Side-chain substitutions in a minibinder for streptothricin hydrolase

Target, streptothricin hydrolase: MTRLLLLIDIQRDYFPGGRHPLVDPDSAADAAARLLAGFRTSGERVVHVQHVWDAPDAAFFAPATPGVEFDPRVAPDGEEHVIVKHQPNAFLGTGLESLLRAADADEIVVAGMMSSMCVDATVRAASDFGFNVAVAQDACAAPDLAYDGRTVPGAQVHLAFMAALDGTYARVADVDALVGELVAG

Starting minibinder: GRLKFSDFPDTPENRKLGEIGKRAYRVHKKFELPIEDAVELLLLMFPGYSEEEIRAVLEEAREEYERE

The predicted pose of the binder on its target:
């Protein structure tokens, strides 16, 4: 069984000091780094997705700013592909589908940010394209969300979105479980 | 310890451990990660091995790395 790691938008604007900090982004990045080390060690492929908000009024991930750069814990290695996207769904206007088809992996393992946006949109799209998807839930992070004057804490946002994906669009698991599968199976 | 990976039986599982152990050590060096990260990773990938056995694999990988 072959696997491909897809790391979504683990970028500096989502961290303290950035323009759009999430809830516990460092914990998610630490987990993503463990997962990435597992894929590099097993010799399976890694693809990085970078969001660039290419508009003059970009609130974050603006071109040529520190905020658009990858967190150092998951910085791409020279042979690992980078997909640049401008929409939450990483397939829109990118070469991602062609890249995943050419890789011919049995499973796409997803980690990244935000659980409630780019991860959610991309996982659902990958499933609709017929890819088998796993989500490393402890390597994902979400912000507090507000609607109609009510705030949902980011941990609850994250849990709700993982629950909605699990079983229908993806299998949702912890990094340690997914790492354990890289050799066994 | 005194356990040496070179003394492990020649089995498919031990051969796989040796291959992945070399890669784990190279990842540790290339990305400047703590060696303890490699230990934890291999314990997850190879749950039937003890920490002492995992450390023996990494010591063999270190010795090979330094010979190159």

All structures and binding effects here were computed, and only experiments could confirm them.

The first design was Ala24Leu/Val27Ser/Leu33Asn. In the binder's first helix, Ala24 grazed the target's Thr41 and Val27 packed against its Arg40 and Thr41, while Leu33, in the following loop, brushed its Ala37. This was a far poorer predicted binder than the starting sequence, which remained the baseline. No reliable binding pose emerged. Crowding at position 24 or the loss of nonpolar surface at 27 and 33 could have been responsible.

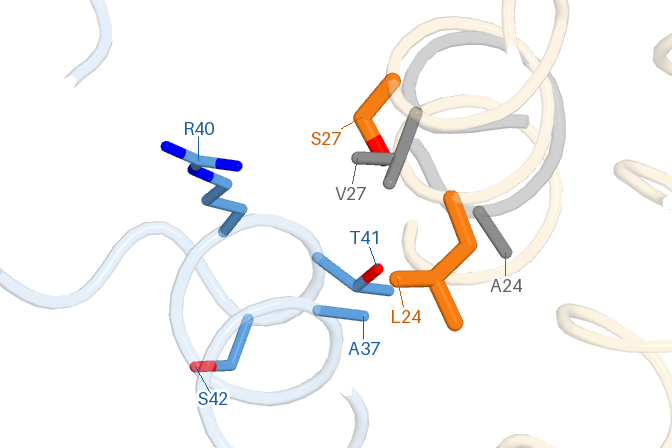
Val27Ser and Ala24Leu overlaid on the baseline pose near target Arg40 and Thr41, with old side chains gray, new ones orange and target residues blue. Each close-up shows one of several predicted models, with close polar atoms joined by dashes; the discussion ignores those that don't recur across predictions.

Lys30Leu/Leu41Lys altered both binder helices. Lys30 had formed a salt bridge with the target's Asp77, and Leu41, in the second helix, had rested on target Ala37, Gly38 and Thr41. The result was a much poorer predicted binder that could not be placed with confidence. Leucine cannot form a salt bridge, and lysine brought charge to a largely nonpolar patch, so either substitution may have been costly.

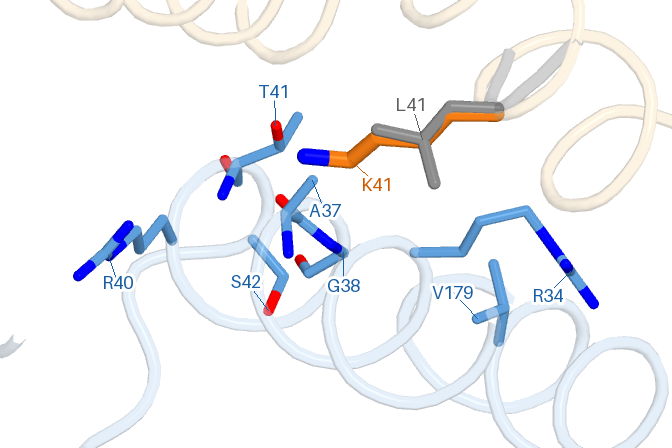
Leu41Lys overlaid on the baseline pose beside target Ala37, Gly38 and Thr41.

Ala24Met/Phe31Leu/Leu33Gln replaced the residues lightly touching target Thr41 and Ala37, along with Phe31, which lay against target Arg40 and Asp77. It too was a far poorer predicted binder, with no dependable pose. An aromatic face suits the flat charged group of arginine, and leucine may have been an inadequate replacement, though the other substitutions clouded that inference.

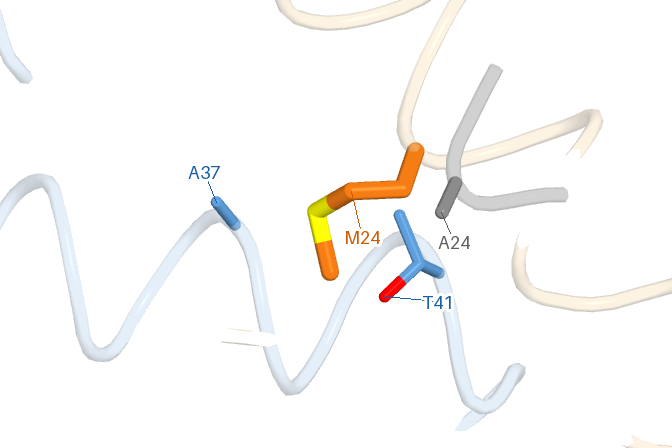
Ala24Met with target Ala37 and Thr41.

Next came Arg23His/Ala24Ser/Met45Asp. The binder's Arg23 had hydrogen-bonded to the backbone of target Arg40 and Thr41, beside the light contact of Ala24. Its Met45 had spanned two target helices, touching Gly38, Thr41, Val179, Leu182 and the adjoining Val183. A far poorer predicted binder resulted, and its placement was uncertain. Histidine lacks arginine's reach, and aspartate would be expensive to bury among nonpolar groups.

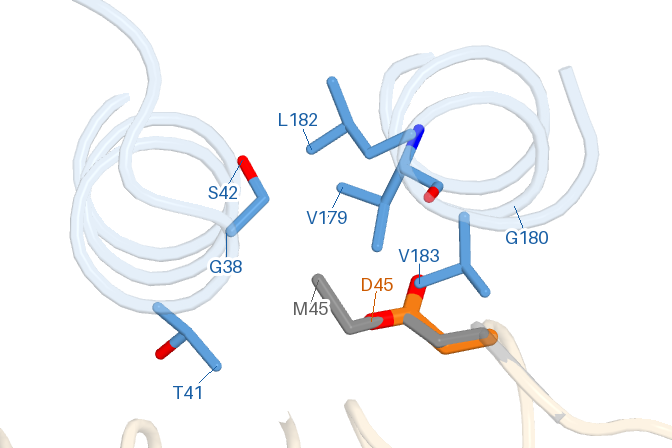
Met45Asp overlaid on the baseline pose among target Gly38, Thr41, Val179, Leu182 and Val183.

Lys16Arg stood alone, at a site in the first helix where lysine packed against the target's Val183. The design was a poorer predicted binder than the baseline. Arginine kept that contact, while the binder's Val27 lost touch with target Thr41. The bulkier group may have nudged the helix even though the charge was conserved.

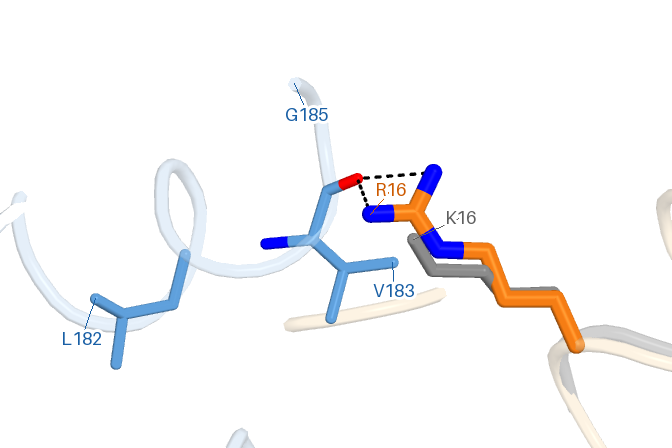
Lys16Arg near target Leu182, Val183 and Gly185.

Ile20Val shortened a side chain in the same helix that had only skimmed target Thr41 and Val183. This made a poorer predicted binder. Valine actually packed against Val183, and the binder's Arg23 gained contact with target Ser42, although Val27 again left Thr41. These mixed shifts did not clearly explain the decline.

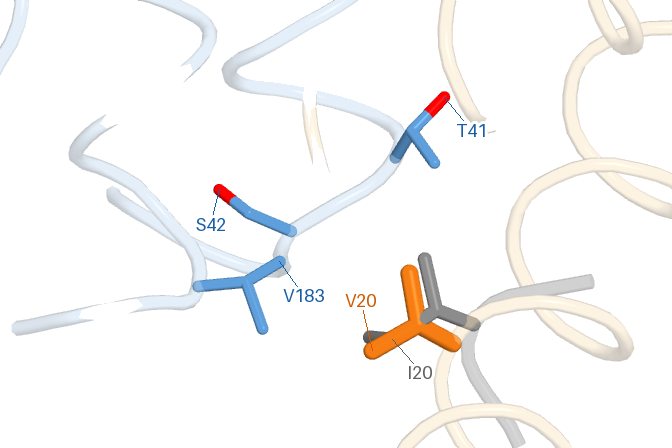
Ile20Val with target Thr41, Ser42 and Val183.

Phe46Trp enlarged the aromatic residue just after the binder's second helix, where phenylalanine sat on target Val183. It was about as good a predicted binder as the baseline and was not carried forward. Tryptophan still met Val183, but the binder's Lys16 no longer did, and Val27 and Met45 both lost target Thr41. Either ring apparently could cover the valine, with no net benefit from the larger one.

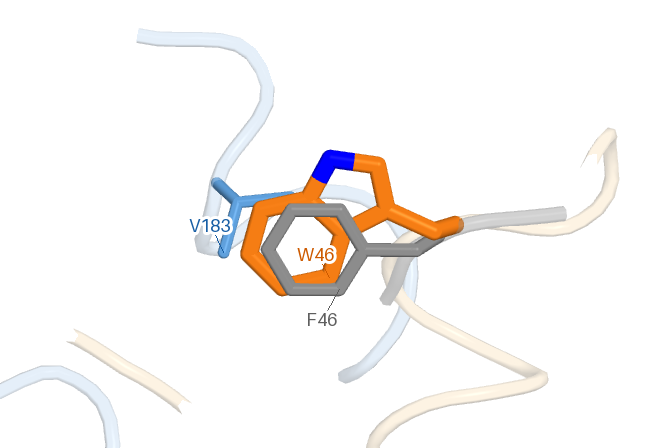
Phe46Trp beside target Val183.

Arg23Leu/Lys30His replaced the arginine that bonded to the target backbone and the lysine that paired with target Asp77. The pair gave a far poorer predicted binder, for which no convincing pose was found. Leucine's side chain cannot donate hydrogen bonds, and histidine is shorter than lysine and usually neutral, so both polar anchors were probably compromised.

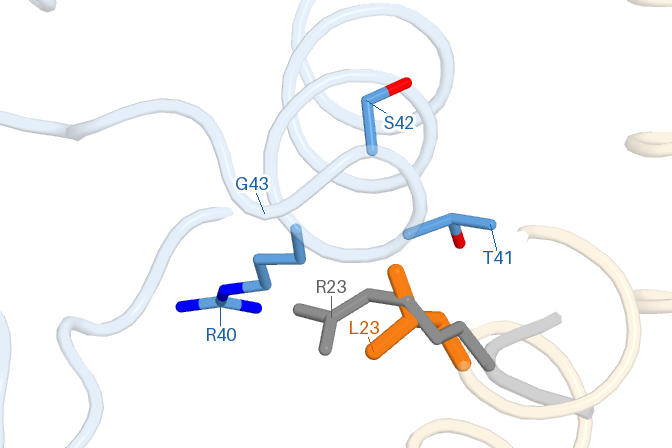
Arg23Leu near target Arg40, Thr41, Ser42 and Gly43.

Glu32Lys/Glu40Asp changed a residue in the loop between the binder's helices and another in the second helix, neither in steady contact with the target. This design was a better predicted binder and became the baseline. The new side chains made no steady contact either, so contacts did not account for the gain. A change in overall charge or local conformation might have contributed.

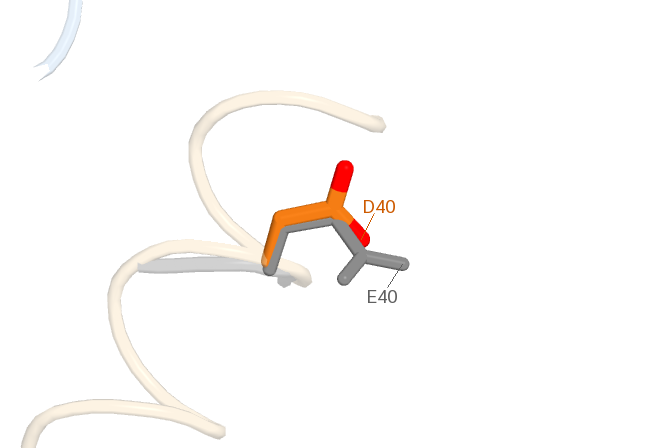
Glu40Asp, with no target residue close enough to be drawn.

In Ile20Asn/Ala24Glu, two nonpolar binder residues at the edge of target Thr41 became polar. Against the new baseline, this was a much poorer predicted binder. It had no trustworthy pose, perhaps because an amide and a carboxylate would have had to shed water there without finding suitable partners.

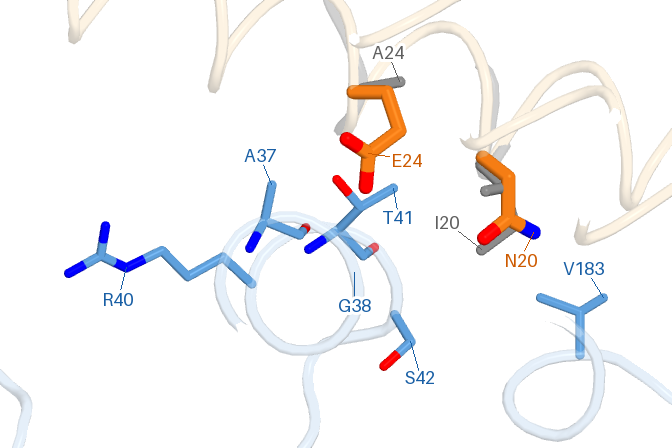
Ile20Asn and Ala24Glu overlaid on the baseline pose near target Thr41, Ser42 and Val183.

Leu33Tyr changed only the binder's loop residue that had brushed target Ala37. It yielded a better predicted binder and was kept, together with Lys32 and Asp40. Tyrosine packed against Ala37 and hydrogen-bonded to target Arg40, while the binder's Arg23 gained contact with target Gly43. A large ring tipped with a hydroxyl seemed to suit this spot, where a small nonpolar residue lay next to a polar partner.

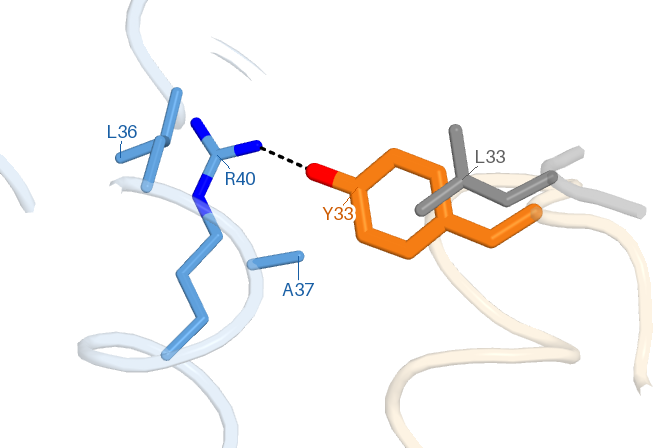
Leu33Tyr with target Leu36, Ala37 and Arg40.

Lys4Arg/Pro34Asp/Leu41Ile combined substitutions at two binder loop positions lacking steady target contact with one at Leu41, which by then packed only on target Ala37 and Gly38. The design was a better predicted binder, and all three entered the baseline. Arg4 and Asp34 formed no lasting contacts, whereas Ile41 kept both of leucine's and also reached target Thr41. Its different branching may have fitted the helix surface more closely, but its share of the gain was not isolated.

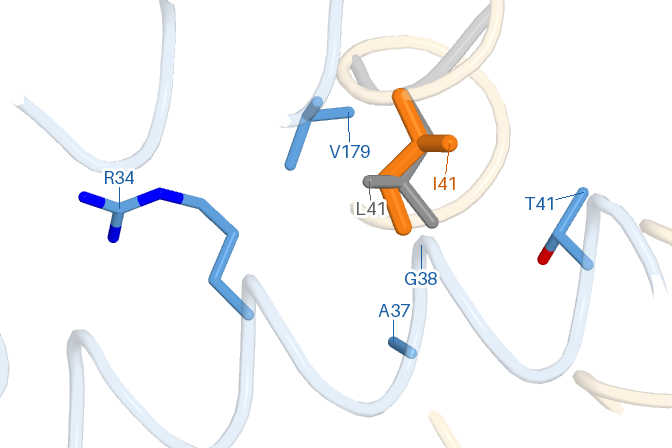
Leu41Ile against target Ala37, Gly38 and Thr41.

Arg23Ala trimmed a binder side chain that now hydrogen-bonded to the backbone of target Thr41 and Ser42 and packed along those residues and Gly43. That one substitution produced a far poorer predicted binder. Alanine merely grazed Thr41. The binder's Ile20 also lost target Val183, and Ile41 exchanged target Ala37 for Val179. Backbone carbonyls at the end of a helix are good acceptors for arginine, which probably held the binder in register there. Losing it may also have contributed to the earlier results with histidine and leucine.

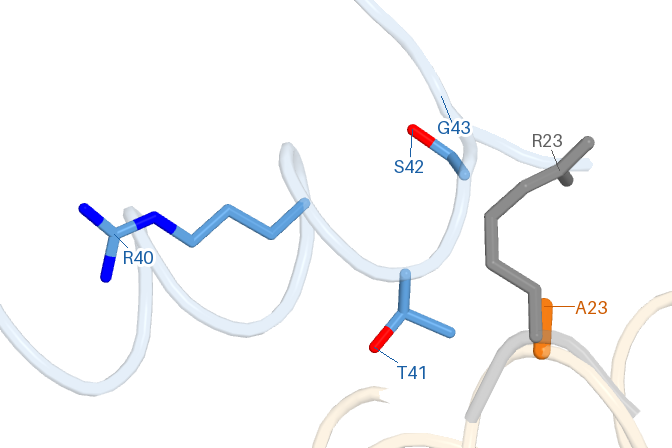
Arg23Ala near target Thr41, Ser42 and Gly43.

Tyr33Asn replaced the binder's ring that lay on target Ala37 and bonded to Arg40. The outcome was a poorer predicted binder. Asparagine hardly reached Ala37 and made no bond to Arg40, and the binder's Ile20 slipped off target Val183. Since both leucine and asparagine fell short of tyrosine, the position seemed to need reach and packing surface as well as a polar group.

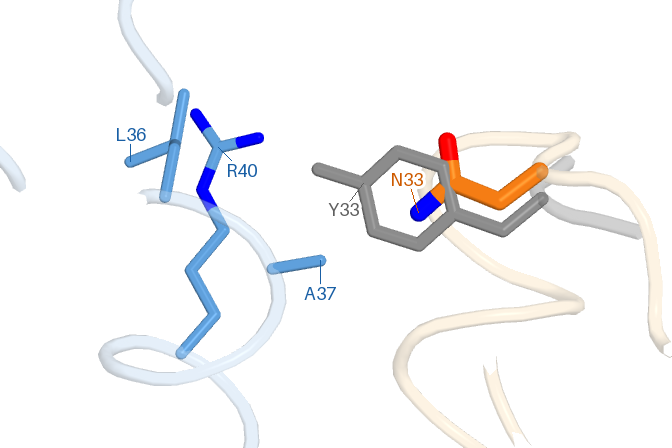
Tyr33Asn with target Leu36, Ala37 and Arg40.

Ala24Asn/Tyr33Leu/Leu44Lys changed the alanine skimming target Thr41, the tyrosine engaging target Ala37 and Arg40, and a leucine in the second helix that packed on target Asp176 and Val179. This was a poorer predicted binder than the baseline. Asn24 packed on Thr41 and hydrogen-bonded to it, but Leu33 only brushed Ala37, and Lys44 touched Asp176 without a salt bridge and lost Val179. The binder's Arg23 also lost packing on target Ser42 and Gly43, and Ile41 on Gly38. The new bond apparently could not repay these losses, which included undoing the earlier tyrosine gain.

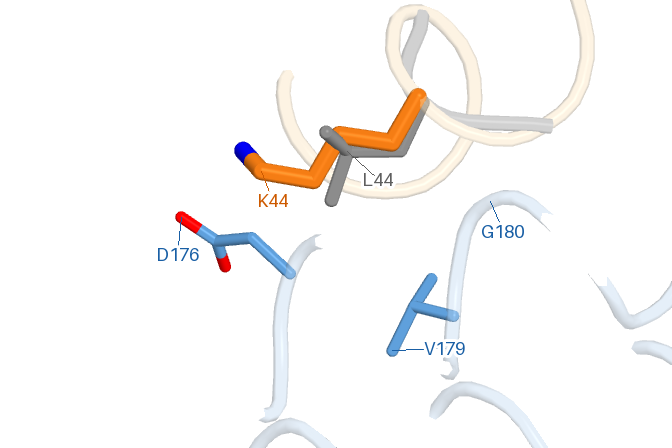
Leu44Lys near target Asp176, Val179 and Gly180.

Arg23Phe/Ala24Gly/Leu44Phe replaced the arginine bonded to the target backbone, the alanine next to target Thr41, and the leucine on target Asp176 and Val179. It proved a far poorer predicted binder, with no credible pose. Phenylalanine could not supply arginine's hydrogen bonds, a loss that may have been sufficient, and glycine could have loosened the helix. Little could be concluded about Phe44.

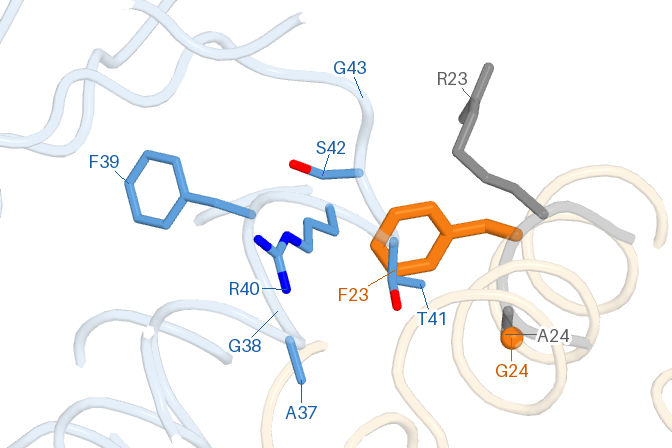
Arg23Phe and Ala24Gly overlaid on the baseline pose near target Arg40, Thr41, Ser42 and Gly43.

Ile20Ala/Val27Ala/Phe31His reduced three side chains along the binder's first helix. Ile20 had packed on target Val183, Val27 on target Arg40, and Phe31 on target Arg40 and Asp77. The design was a much poorer predicted binder. His31 kept the ring's contacts and added a hydrogen bond to Arg40, but Ala20 only skimmed target Thr41 and Ala184, and Ala27 had no steady contact. The binder's Met45 traded target Gly38 for Ser42, and Arg23, though unchanged, lost its backbone hydrogen bonds. The surrounding nonpolar residues had probably helped to position that arginine.

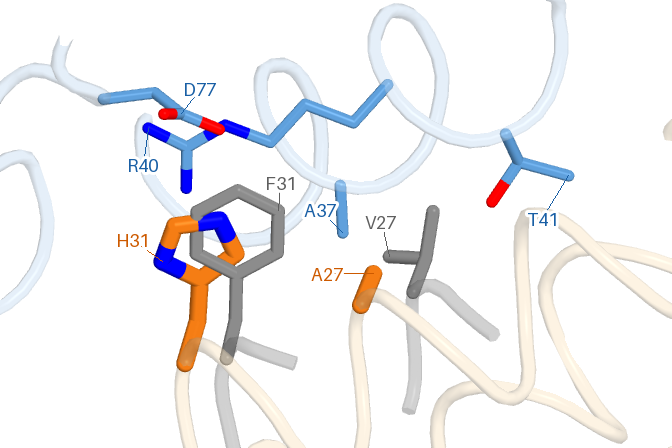
Phe31His and Val27Ala with target Arg40, Thr41 and Asp77.

The best design overall carried Lys4Arg/Glu32Lys/Leu33Tyr/Pro34Asp/Glu40Asp/Leu41Ile. It was a far better predicted binder than the starting sequence, with a confidently modelled interface.

Final minibinder: GRLRFSDFPDTPENRKLGEIGKRAYRVHKKFKYDIEDAVDILLLMFPGYSEEEIRAVLEEAREEYERE

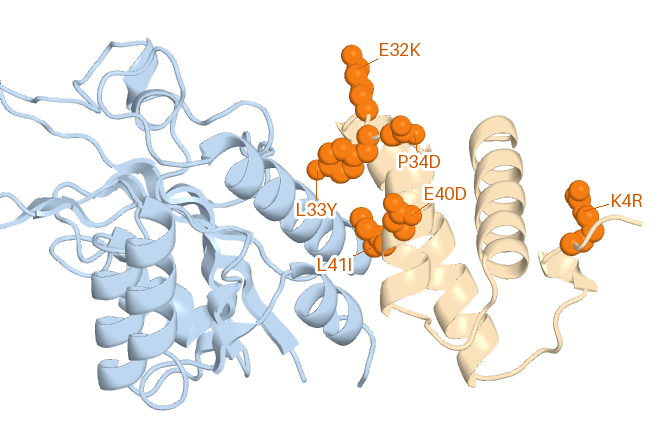
The whole final complex, with the target pale blue, the binder pale orange and side chains that differ from the start as orange spheres.

For this target, the predictions favored arginine at binder position 23, bonding to the backbone of target Thr41 and Ser42, and tyrosine at 33, covering target Ala37 while bonding to Arg40. Single substitutions supported both choices, as they did isoleucine over valine at 20 and lysine over arginine at 16. At 46, either phenylalanine or tryptophan served against target Val183.

The rest of the interface was varied only in combination, so the evidence was less direct. The best models paired binder Lys30 with target Asp77 and laid Val27 and Phe31 against target Arg40. They placed the nonpolar Ile41, Leu44 and Met45 across the target surface formed by Ala37, Gly38, Thr41, Val179 and their neighbors, and retained alanine at 24. The predictions argued against removing Arg23, putting charge into that nonpolar patch, or shrinking the side chains along the first helix, even when a new hydrogen bond appeared in exchange.